Designing a minibinder against an MBL fold metallo-hydrolase

The target is an MBL fold metallo-hydrolase from the TACK group, possibly one domain of it: MIKANGKLWLIEAGGDPFDLVKALNLLNISPRQLDGIFLTHGHFDHVTGLIALQGKSTPIYLHHRDLFILPQRIAQDIEGQIVKLRGGEKFEISEDLEMQVLHSPGHTPGSCCYYLPSEGILFSGDTVFTGGFVGRTDLPGGNFKLLVQSLQTLSHLEVRHLLPSHGPPALNNGRDQLLYALRTLL

The starting minibinder is: MTVDEFEELLRKIEREKGVEYELLYVEKEGKKELGVFKLRIDGKLYLEIYFTNGKDEILAIFKKQ

Co-folded model of the target and the binder:
């Protein structure tokens, strides 16, 4: 058993349940050992890995506005496990560690970033990427004006590390990426 | 577990399972540690982010292209 005495959380589930199971198994982690899974948004390439969940009691956190973004089969499979987010929730990951849910619509109506304020860590999903790139807004539920507003709000945070779901992380210069994205879009 | 212990697990997997890893970044501050790793598993590239506060853990795994 790799896990010692604490809780284990997963950010996102990926698009392939076989890939997720294989990655966890290499680390000697059973999917049932996860205390919860936080989804940044409901697109298939971020949620299809959830098919790999063996214990149907594992909480799966998703913003309520992305429920009908979920592929129908996935939505049916995880219906009883979904914990609906609205944005603004604060999760005590441990006594000393808080994670904040930041509703950041634009790529999808229910896109969220997950922020650890004490660490300056922002898990940005597909909202913003290293190099000032941003999530596309032309898919169903996308909205460019909301994306710009979300980036403006996020740019006021102290972000040391930007950890997007695609591409490289931005380490020790995370806020610069948000500012670059805004400069490009405005 | 610590980032060093997590890396040792990856190193063992690398020797035994044909997985390749590369440590990209480590930050340690007291009990709080962040590790960022690139993995190649069966020809597929992954970014693996491991954070711990000495008790609880956050794991993020992203498939790269």
């Amino acid at each position: 058993m790799i896990k010692a005495n604490g809780k284990l959380w997963l950010i996102e589930a990926g698009g392939d349940p076989f890939d997720l199971v294989k990655a966890l198994n290499l680390l000697n982690i059973s999917p049932r050992q996860l205390d919860g899974i936080f989804l940044t948004h409901g697109h298939f390439d971020h949620v299809t890995g959830l098919i790999a969940l063996q214990g149907k009691s594992t909480p799966i956190y998703l913003h309520h506005r992305d429920l009908f973004i979920l592929p129908q089969r996935i939505a049916q499979d995880i219906e009883g496990q979904i914990v609906k987010l609205r944005g603004g929730e604060k999760f005590e990951i441990s006594e000393d560690l808080e994670m904040q849910v930041l509703h950041s619509p634009g790529h999808t109506p229910g896109s969220c970033c997950y922020y650890l304020p004490s660490e300056g860590i922002l898990f940005s999903g597909d909202t913003v990427f290293t190099g000032g790139f941003v999530g596309r807004t032309d898919l169903p539920g996308g909205n460019f004006k909301l994306l710009v507003q979300s980036l403006q709000t996020l740019s006021h945070l102290e972000v040391r590390h930007l950890l997007p779901s695609h591409g490289p992380p931005a380490l020790n210069n995370g806020r610069d990426q948000l500012l670059y994205a805004l400069r490009t879009l405005l | 577990m610590t980032v060093d212990e997590f890396e040792e697990l990856l190193r063992k997997i690398e020797r035994e399972k044909g997985v390749e890893y590369e440590l990209l970044y480590v930050e340690k501050e007291g009990k709080k540690e962040l590790g960022v790793f690139k993995l190649r598993i069966d020809g597929k590239l992954y970014l693996e982010i491991y954070f711990t506060n000495g008790k609880d853990e956050i794991l993020a795994i992203f498939k790269k292209q």

Every structure and binding outcome described here is computed, not measured.

1. What happens with alanine in place of the binder's Leu47 and aspartate in place of its Glu57? Leu47 rests on target Pro169, while Glu57 pairs backbone to backbone with target Lys7 and Trp9. Against the starting design, our template for now, the variant is predicted to bind more weakly, and it has no reliable pose. Alanine may cover the proline poorly, and aspartate tends to suit strands less than glutamate does.

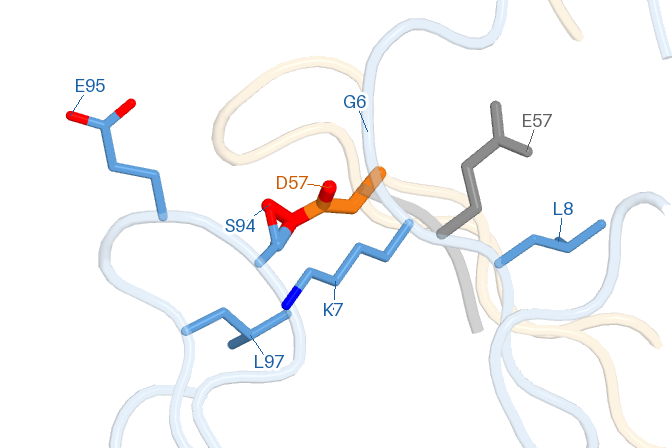
Aspartate in place of binder Glu57 near target Lys7, Leu8 and Ser94, with the old side chain gray, the new one orange and target residues blue. Only one of the repeated predictions is pictured each time, with dashes for its possible hydrogen bonds; the text counts only contacts that most of the models share.

2. How does the binder fare with isoleucine in place of Lys17 and tyrosine in place of Phe62? Lys17 lies against target Leu26, and Phe62 against target Glu12 and Ser165. The pair is computed to be unfavorable, so the template stays. With no trustworthy pose, there are no new contacts to explain why.

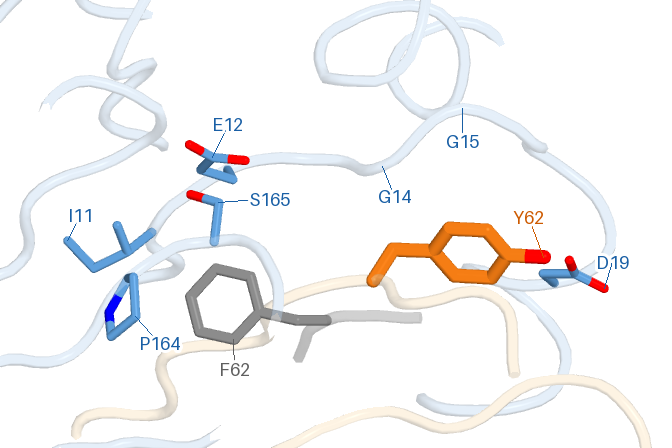
Tyrosine in place of binder Phe62, laid onto the template's pose, near target Glu12 and Ser165.

3. What about arginine in place of Lys32, serine in place of Ala60 and histidine in place of Phe62? Lys32 forms a salt bridge with target Glu119, Ala60 touches target Ile11 and Phe123, and Phe62 meets target Glu12 and Ser165. This variant is predicted to bind far more tightly, and it becomes the template with all three changes. Arg32 keeps the salt bridge, Ser60 hydrogen-bonds to the backbone of target Ile11, and His62 stays on Ser165 while bonding to the backbone of target Gly167. Polar side chains may suit these exposed backbone groups, though no single change can be credited.

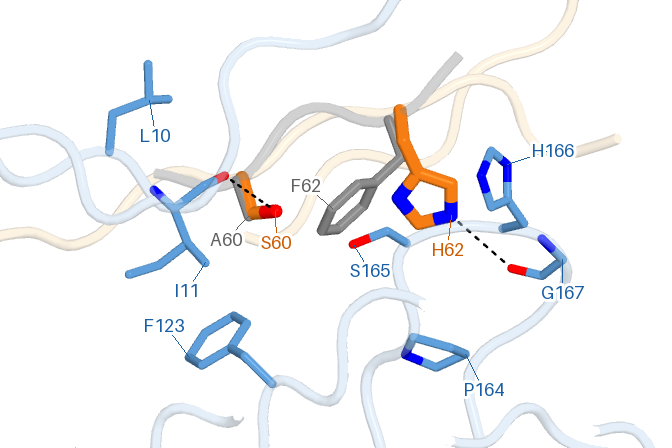
Histidine in place of binder Phe62 and serine in place of Ala60, near target Ile11, Phe123, Ser165 and Gly167.

4. What follows from alanine in place of the binder's Met1 and tyrosine in place of its Asn53? The methionine touches the target's own Met1 and Ile2, and Asn53 hydrogen-bonds to target Ser94. The changes are predicted to impair binding severely and are dropped. No dependable pose emerges; lost nonpolar contact or a bulky ring in the binder's loop could be responsible.

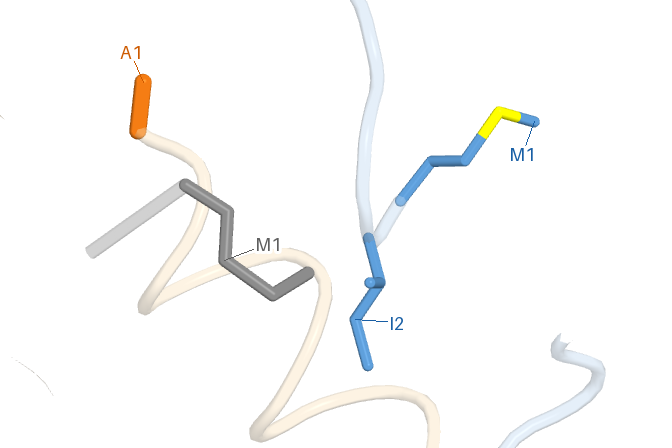
Alanine in place of binder Met1, laid onto the template's pose, beside target Met1 and Ile2.

5. Suppose the binder has serine in place of Asp42, alanine in place of Ser60 and tyrosine in place of His62? The old residues supply a salt bridge to target Lys22 and hydrogen bonds to the backbone of target Ile11 and Gly167. Predicted binding is greatly diminished, and the template stands. The variant's placement is uncertain, but giving up these polar contacts together is a plausible cause.

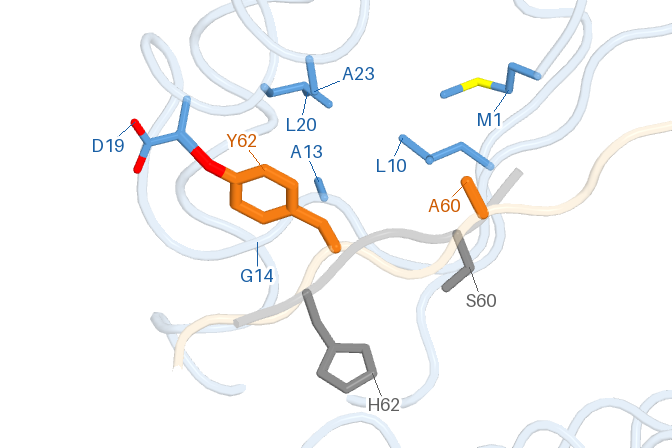
Tyrosine in place of binder His62 and alanine in place of Ser60, with target Leu10, Asp19, Leu20 and Ala23.

6. What comes of methionine in place of Phe6 and glutamate in place of Asp42? Phe6 leans on target Ile2 and Leu27, and Asp42 pairs with target Lys22. Predicted binding is about the same, so neither change is kept. In a shifted pose, Met6 finds no lasting partner, while Glu42 preserves the salt bridge and binder Glu29 gains one with target Arg160. Either acid seems able to serve at position 42.

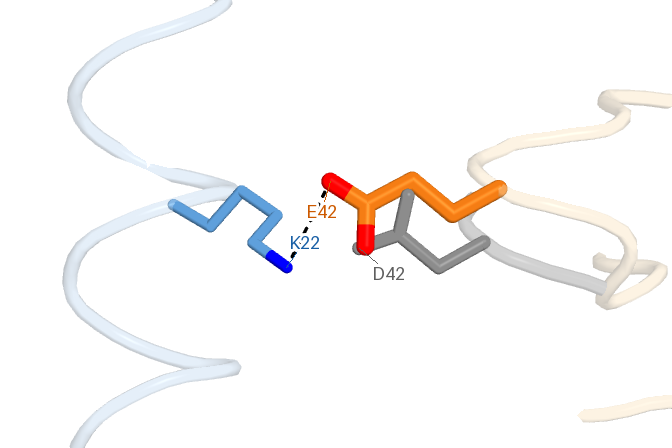
Glutamate in place of binder Asp42, beside target Lys22.

7. How about proline in place of Leu45, isoleucine in place of Glu57 and tyrosine in place of His62? Leu45 has no regular target partner. Glu57 touches target Ile2 and bonds to the backbone of target Lys3, Lys7 and Trp9, while His62 meets target Ser165 and Gly167. The set is computed to be roughly neutral and is not adopted. The pose shifts, Pro45 makes no lasting contact, and Tyr62 rests on Gly167. Ile57 lies against target Ile2 and Leu8 and keeps the pairing with Lys7 and Trp9, which may offset the lost hydrogen bonds.

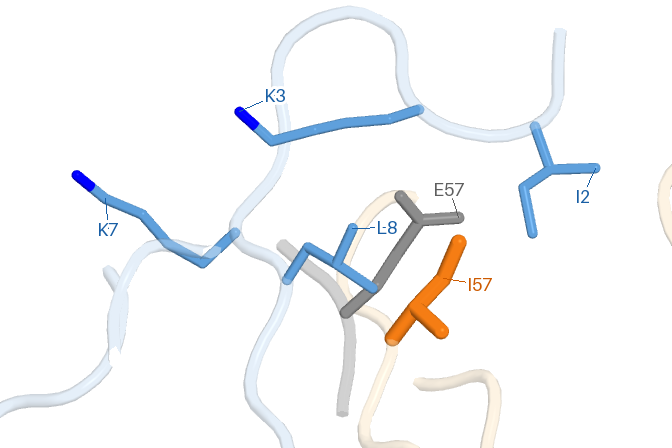
Isoleucine in place of binder Glu57, among target Ile2, Lys3, Lys7 and Leu8.

8. What is the effect of glycine in place of Asp56 and tyrosine in place of Leu59? Asp56 hydrogen-bonds to target Ser94 and the backbone of target Lys7. Leu59 pairs with target Trp9 and Ile11 and touches target Leu10. The variant is predicted to bind more weakly and is set aside. Tyr59 keeps the pairing and reaches target Leu8, Leu27 and Ile29, but Gly56 only grazes the old partners. The lost hydrogen bonds and a looser loop may outweigh anything the ring adds.

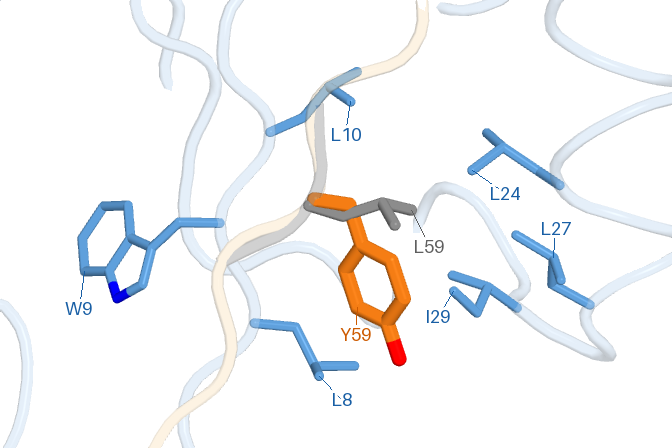
Tyrosine in place of binder Leu59, near target Leu8, Trp9, Leu27 and Ile29.

9. What do valine in place of Ile41 and valine in place of Asn53 do? Ile41 sits against target Lys22 and Leu26, and Asn53 bonds to target Ser94. Together they are computed to be strongly unfavorable, leaving the template as it was. The pose moves, and Val41 retains its partners while Val53 has none. Suspicion falls on position 53, where valine cannot offer a side-chain hydrogen bond, though the change is not isolated.

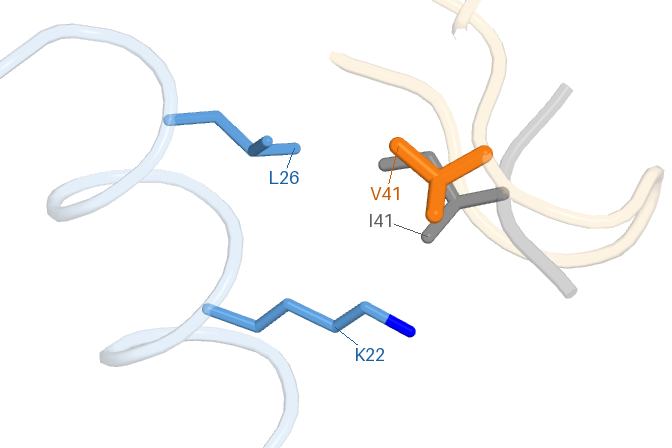
Valine in place of binder Ile41, against target Lys22 and Leu26.

10. What about arginine in place of Lys12 and glutamate in place of Lys55? Lys12 makes no consistent target contact, and Lys55 touches target Gly6. These changes are predicted to diminish binding and are not kept. Arg12 merely brushes target Asn28, Glu55 hardly reaches target Asn5, Gly6 and Lys7, and binder Asp56 loses its bond to target Ser94. A further negative charge beside Asp56 may unsettle this loop.

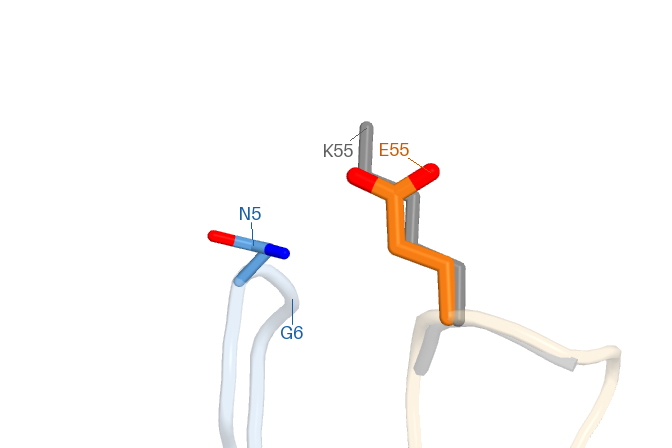
Glutamate in place of binder Lys55, near target Asn5 and Gly6.

11. How does the binder respond to alanine in place of Ile41 and isoleucine in place of Leu47? Ile41 covers target Lys22 and Leu26, and Leu47 covers target Pro169. Far weaker binding is predicted, with no credible pose, and the template remains. Alanine removes nonpolar surface and isoleucine branches closer to the backbone than leucine, so either could spoil the fit.

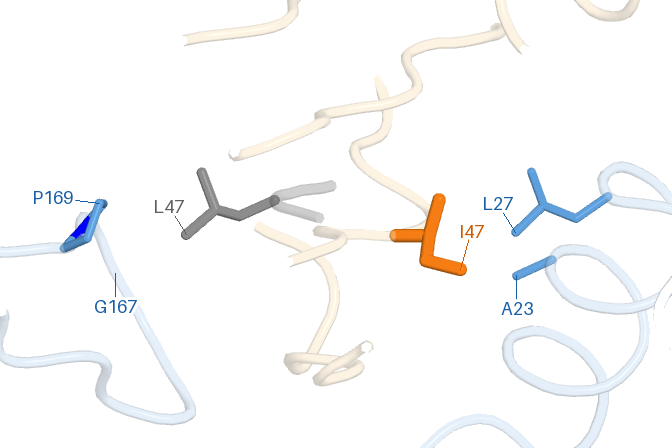
Isoleucine in place of binder Leu47, laid onto the template's pose, near target Gly167 and Pro169.

12. And with isoleucine in place of Tyr25 and tryptophan in place of Glu27? Tyr25 lies on target His161 and Leu171 and hydrogen-bonds to target Asn172. Glu27 forms a salt bridge with target Arg160 and bonds to His161. The pair is predicted to impair binding greatly and is discarded. The pose is unresolved, but this partly polar patch probably misses the hydroxyl, the negative charge or both.

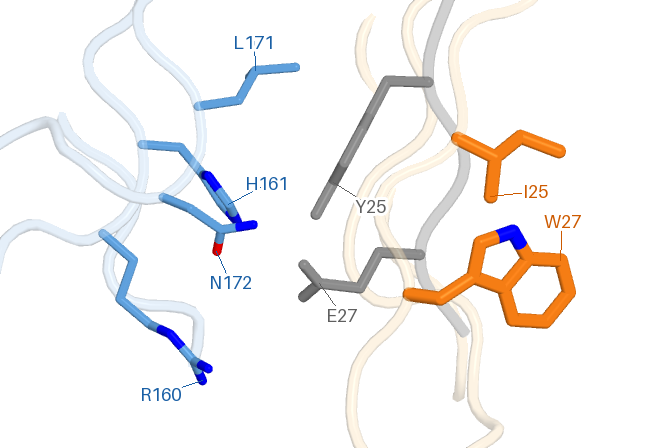
Isoleucine in place of binder Tyr25 and tryptophan in place of Glu27, with target Arg160, His161, Leu171 and Asn172.

13. What results from lysine in place of Arg32, proline in place of Leu45 and phenylalanine in place of His62? Arg32 pairs with target Glu119, Leu45 has no stable target contact, and His62 touches target Ser165 and bonds to the backbone of target Gly167. The combination is computed to be highly unfavorable, lacks a reliable pose and is dropped. Phenylalanine cannot make histidine's hydrogen bond, and proline may strain the strand, although variant 7 accommodates it.

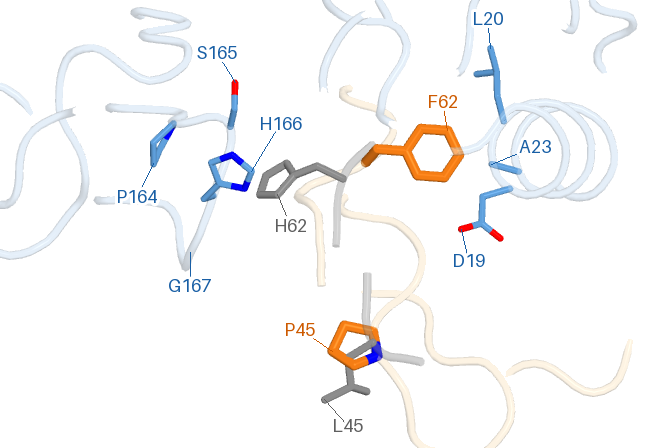
Phenylalanine in place of binder His62 and proline in place of Leu45, with target Asp19, Ser165 and Gly167.

14. What happens with tryptophan in place of Arg32 and tyrosine in place of Leu59? Arg32 has its salt bridge to target Glu119, while Leu59 pairs with target Trp9 and Ile11 and touches target Leu10. The changes are predicted to boost binding, and both enter the new template. Trp32 hydrogen-bonds to Glu119 and also covers target Leu97. In a shifted pose, Tyr59 pairs with the backbone of target Met1 and lies against that residue and target Leu27, while binder Lys17 gains bonds to target Asn25 and Asn28. The rings may bury more nonpolar surface, but variant 8 shows that Tyr59 does not guarantee a predicted gain.

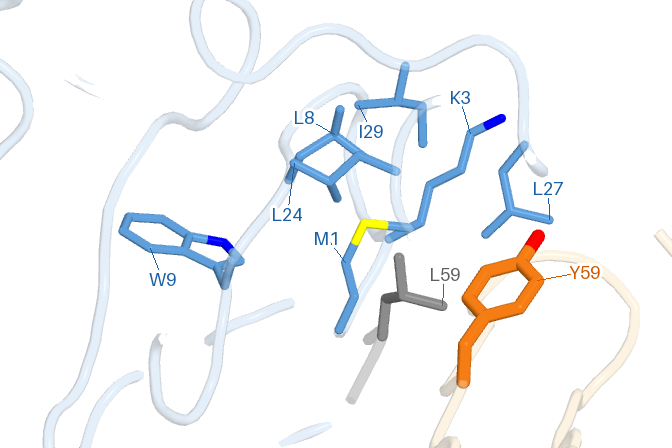
Tyrosine in place of binder Leu59, near target Met1, Lys3 and Leu27.

15. What about phenylalanine in place of Asn53 and glutamate in place of Ser60? In this template Asn53 only skims target Asp96, and Ser60 scarcely meets target Phe123 and Leu163. The variant is predicted to bind much more weakly and is not adopted. It has no convincing pose, and such faint contacts explain little. Asn53 may help shape its loop, or glutamate may be too large and charged for nonpolar neighbors.

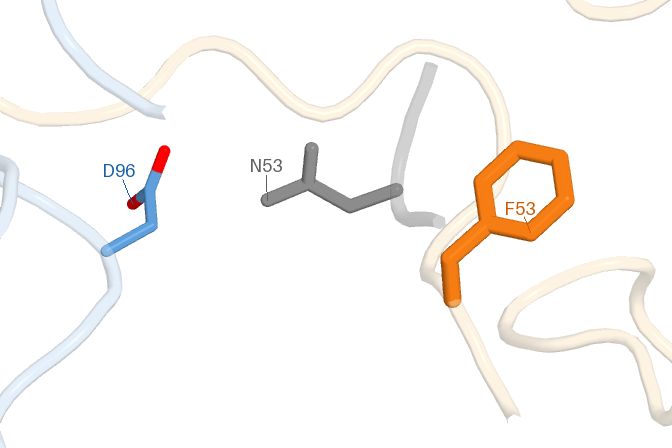
Phenylalanine in place of binder Asn53, laid onto the template's pose, near target Asp96.

16. How do phenylalanine in place of Tyr25 and tyrosine in place of His62 fare? Tyr25 now just grazes target Asn172, while His62 rests on target Leu163 and Pro169. They are computed to be unfavorable, so the template holds. The pose shifts, leaving Phe25 in faint contact with target Leu171 and Tyr62 with target Ala23, and binder Asp42 loses its salt bridge to target Lys22. Tyrosine may fit histidine's site poorly in this template.

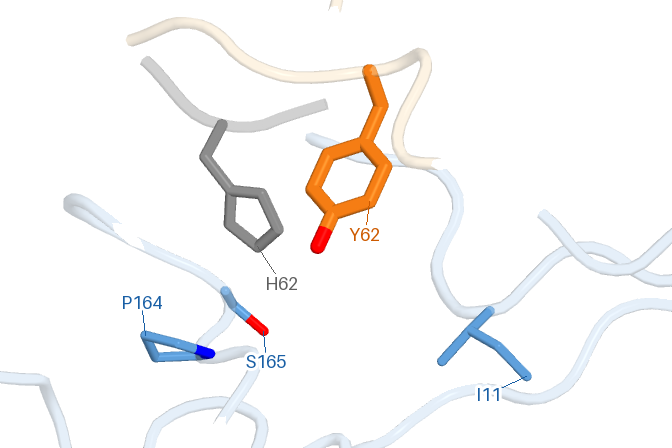
Tyrosine in place of binder His62, with the old binder laid onto the new pose, near target Ile11, Pro164 and Ser165.

17. What comes of phenylalanine in place of Tyr25, isoleucine in place of Glu57 and leucine in place of Tyr59? Tyr25 lightly touches target Asn172, Glu57 pairs with target Lys3, and Tyr59 pairs with target Met1 and contacts target Leu27. The set is predicted to impair binding sharply and is dropped. The binder docks differently, with Phe25 on target Ile2, Ile57 on target Leu8, and Leu59 paired again with target Trp9 and Ile11. Tyr59 may help hold the template's strand alignment, though the other changes could share responsibility.

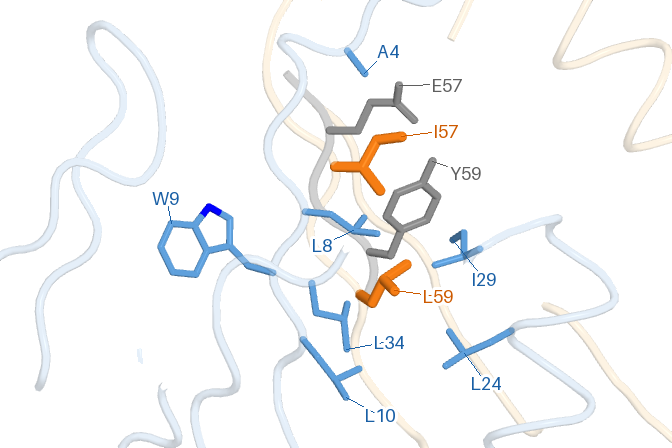
Leucine in place of binder Tyr59 and isoleucine in place of Glu57, with the old binder laid onto the new pose, near target Leu8, Trp9 and Leu10.

The best design is variant 14, which carries Trp32, Tyr59, Ser60 and His62. It has a confidently modelled interface and is predicted to bind far more tightly than the starting design.

Its sequence is: MTVDEFEELLRKIEREKGVEYELLYVEKEGKWELGVFKLRIDGKLYLEIYFTNGKDEIYSIHKKQ

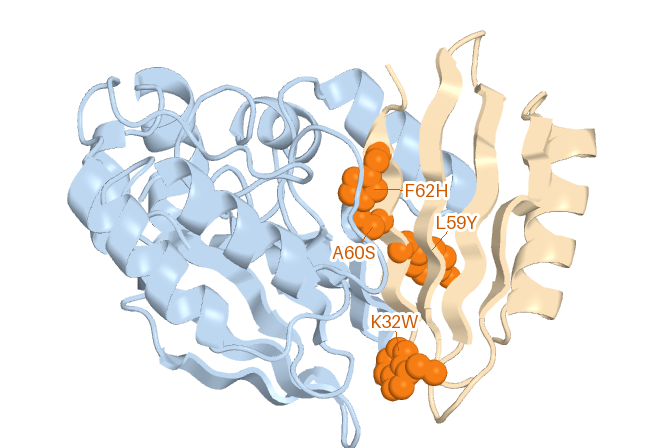
The whole final complex, with the target pale blue, the binder pale orange and the side chains that differ from the start as orange spheres.

What does this target want from a binder? The predictions favor a strand that pairs with the target's edge, here binder Glu57 with target Lys3 and binder Tyr59 with target Met1. Around it they favor nonpolar cover: binder Ile58 on target Ile2, Leu97 and Leu116, Leu47 and Ile49 on target Pro169, Phe51 on target Ile121 and His161, and Ile13 and Val19 on target Leu26. The best model also has rings with polar groups at binder positions 32, 59 and 62, and a small serine at 60, although these changes arrive in groups.

At the rim, the predictions favor complementary charges: binder Glu27 for target Arg160, an acid at 42 for target Lys22, binder Lys31 and Lys55 for target Asp96, and binder Lys63 for target Asp19. They argue against replacing binder Asn53 with a hydrophobic residue, trimming Ile41, Leu47 or Asp56, putting an acid at 55 or 60, or exchanging His62 for a larger ring. Each caution rests on variants with several changes, and all remain untested by experiment.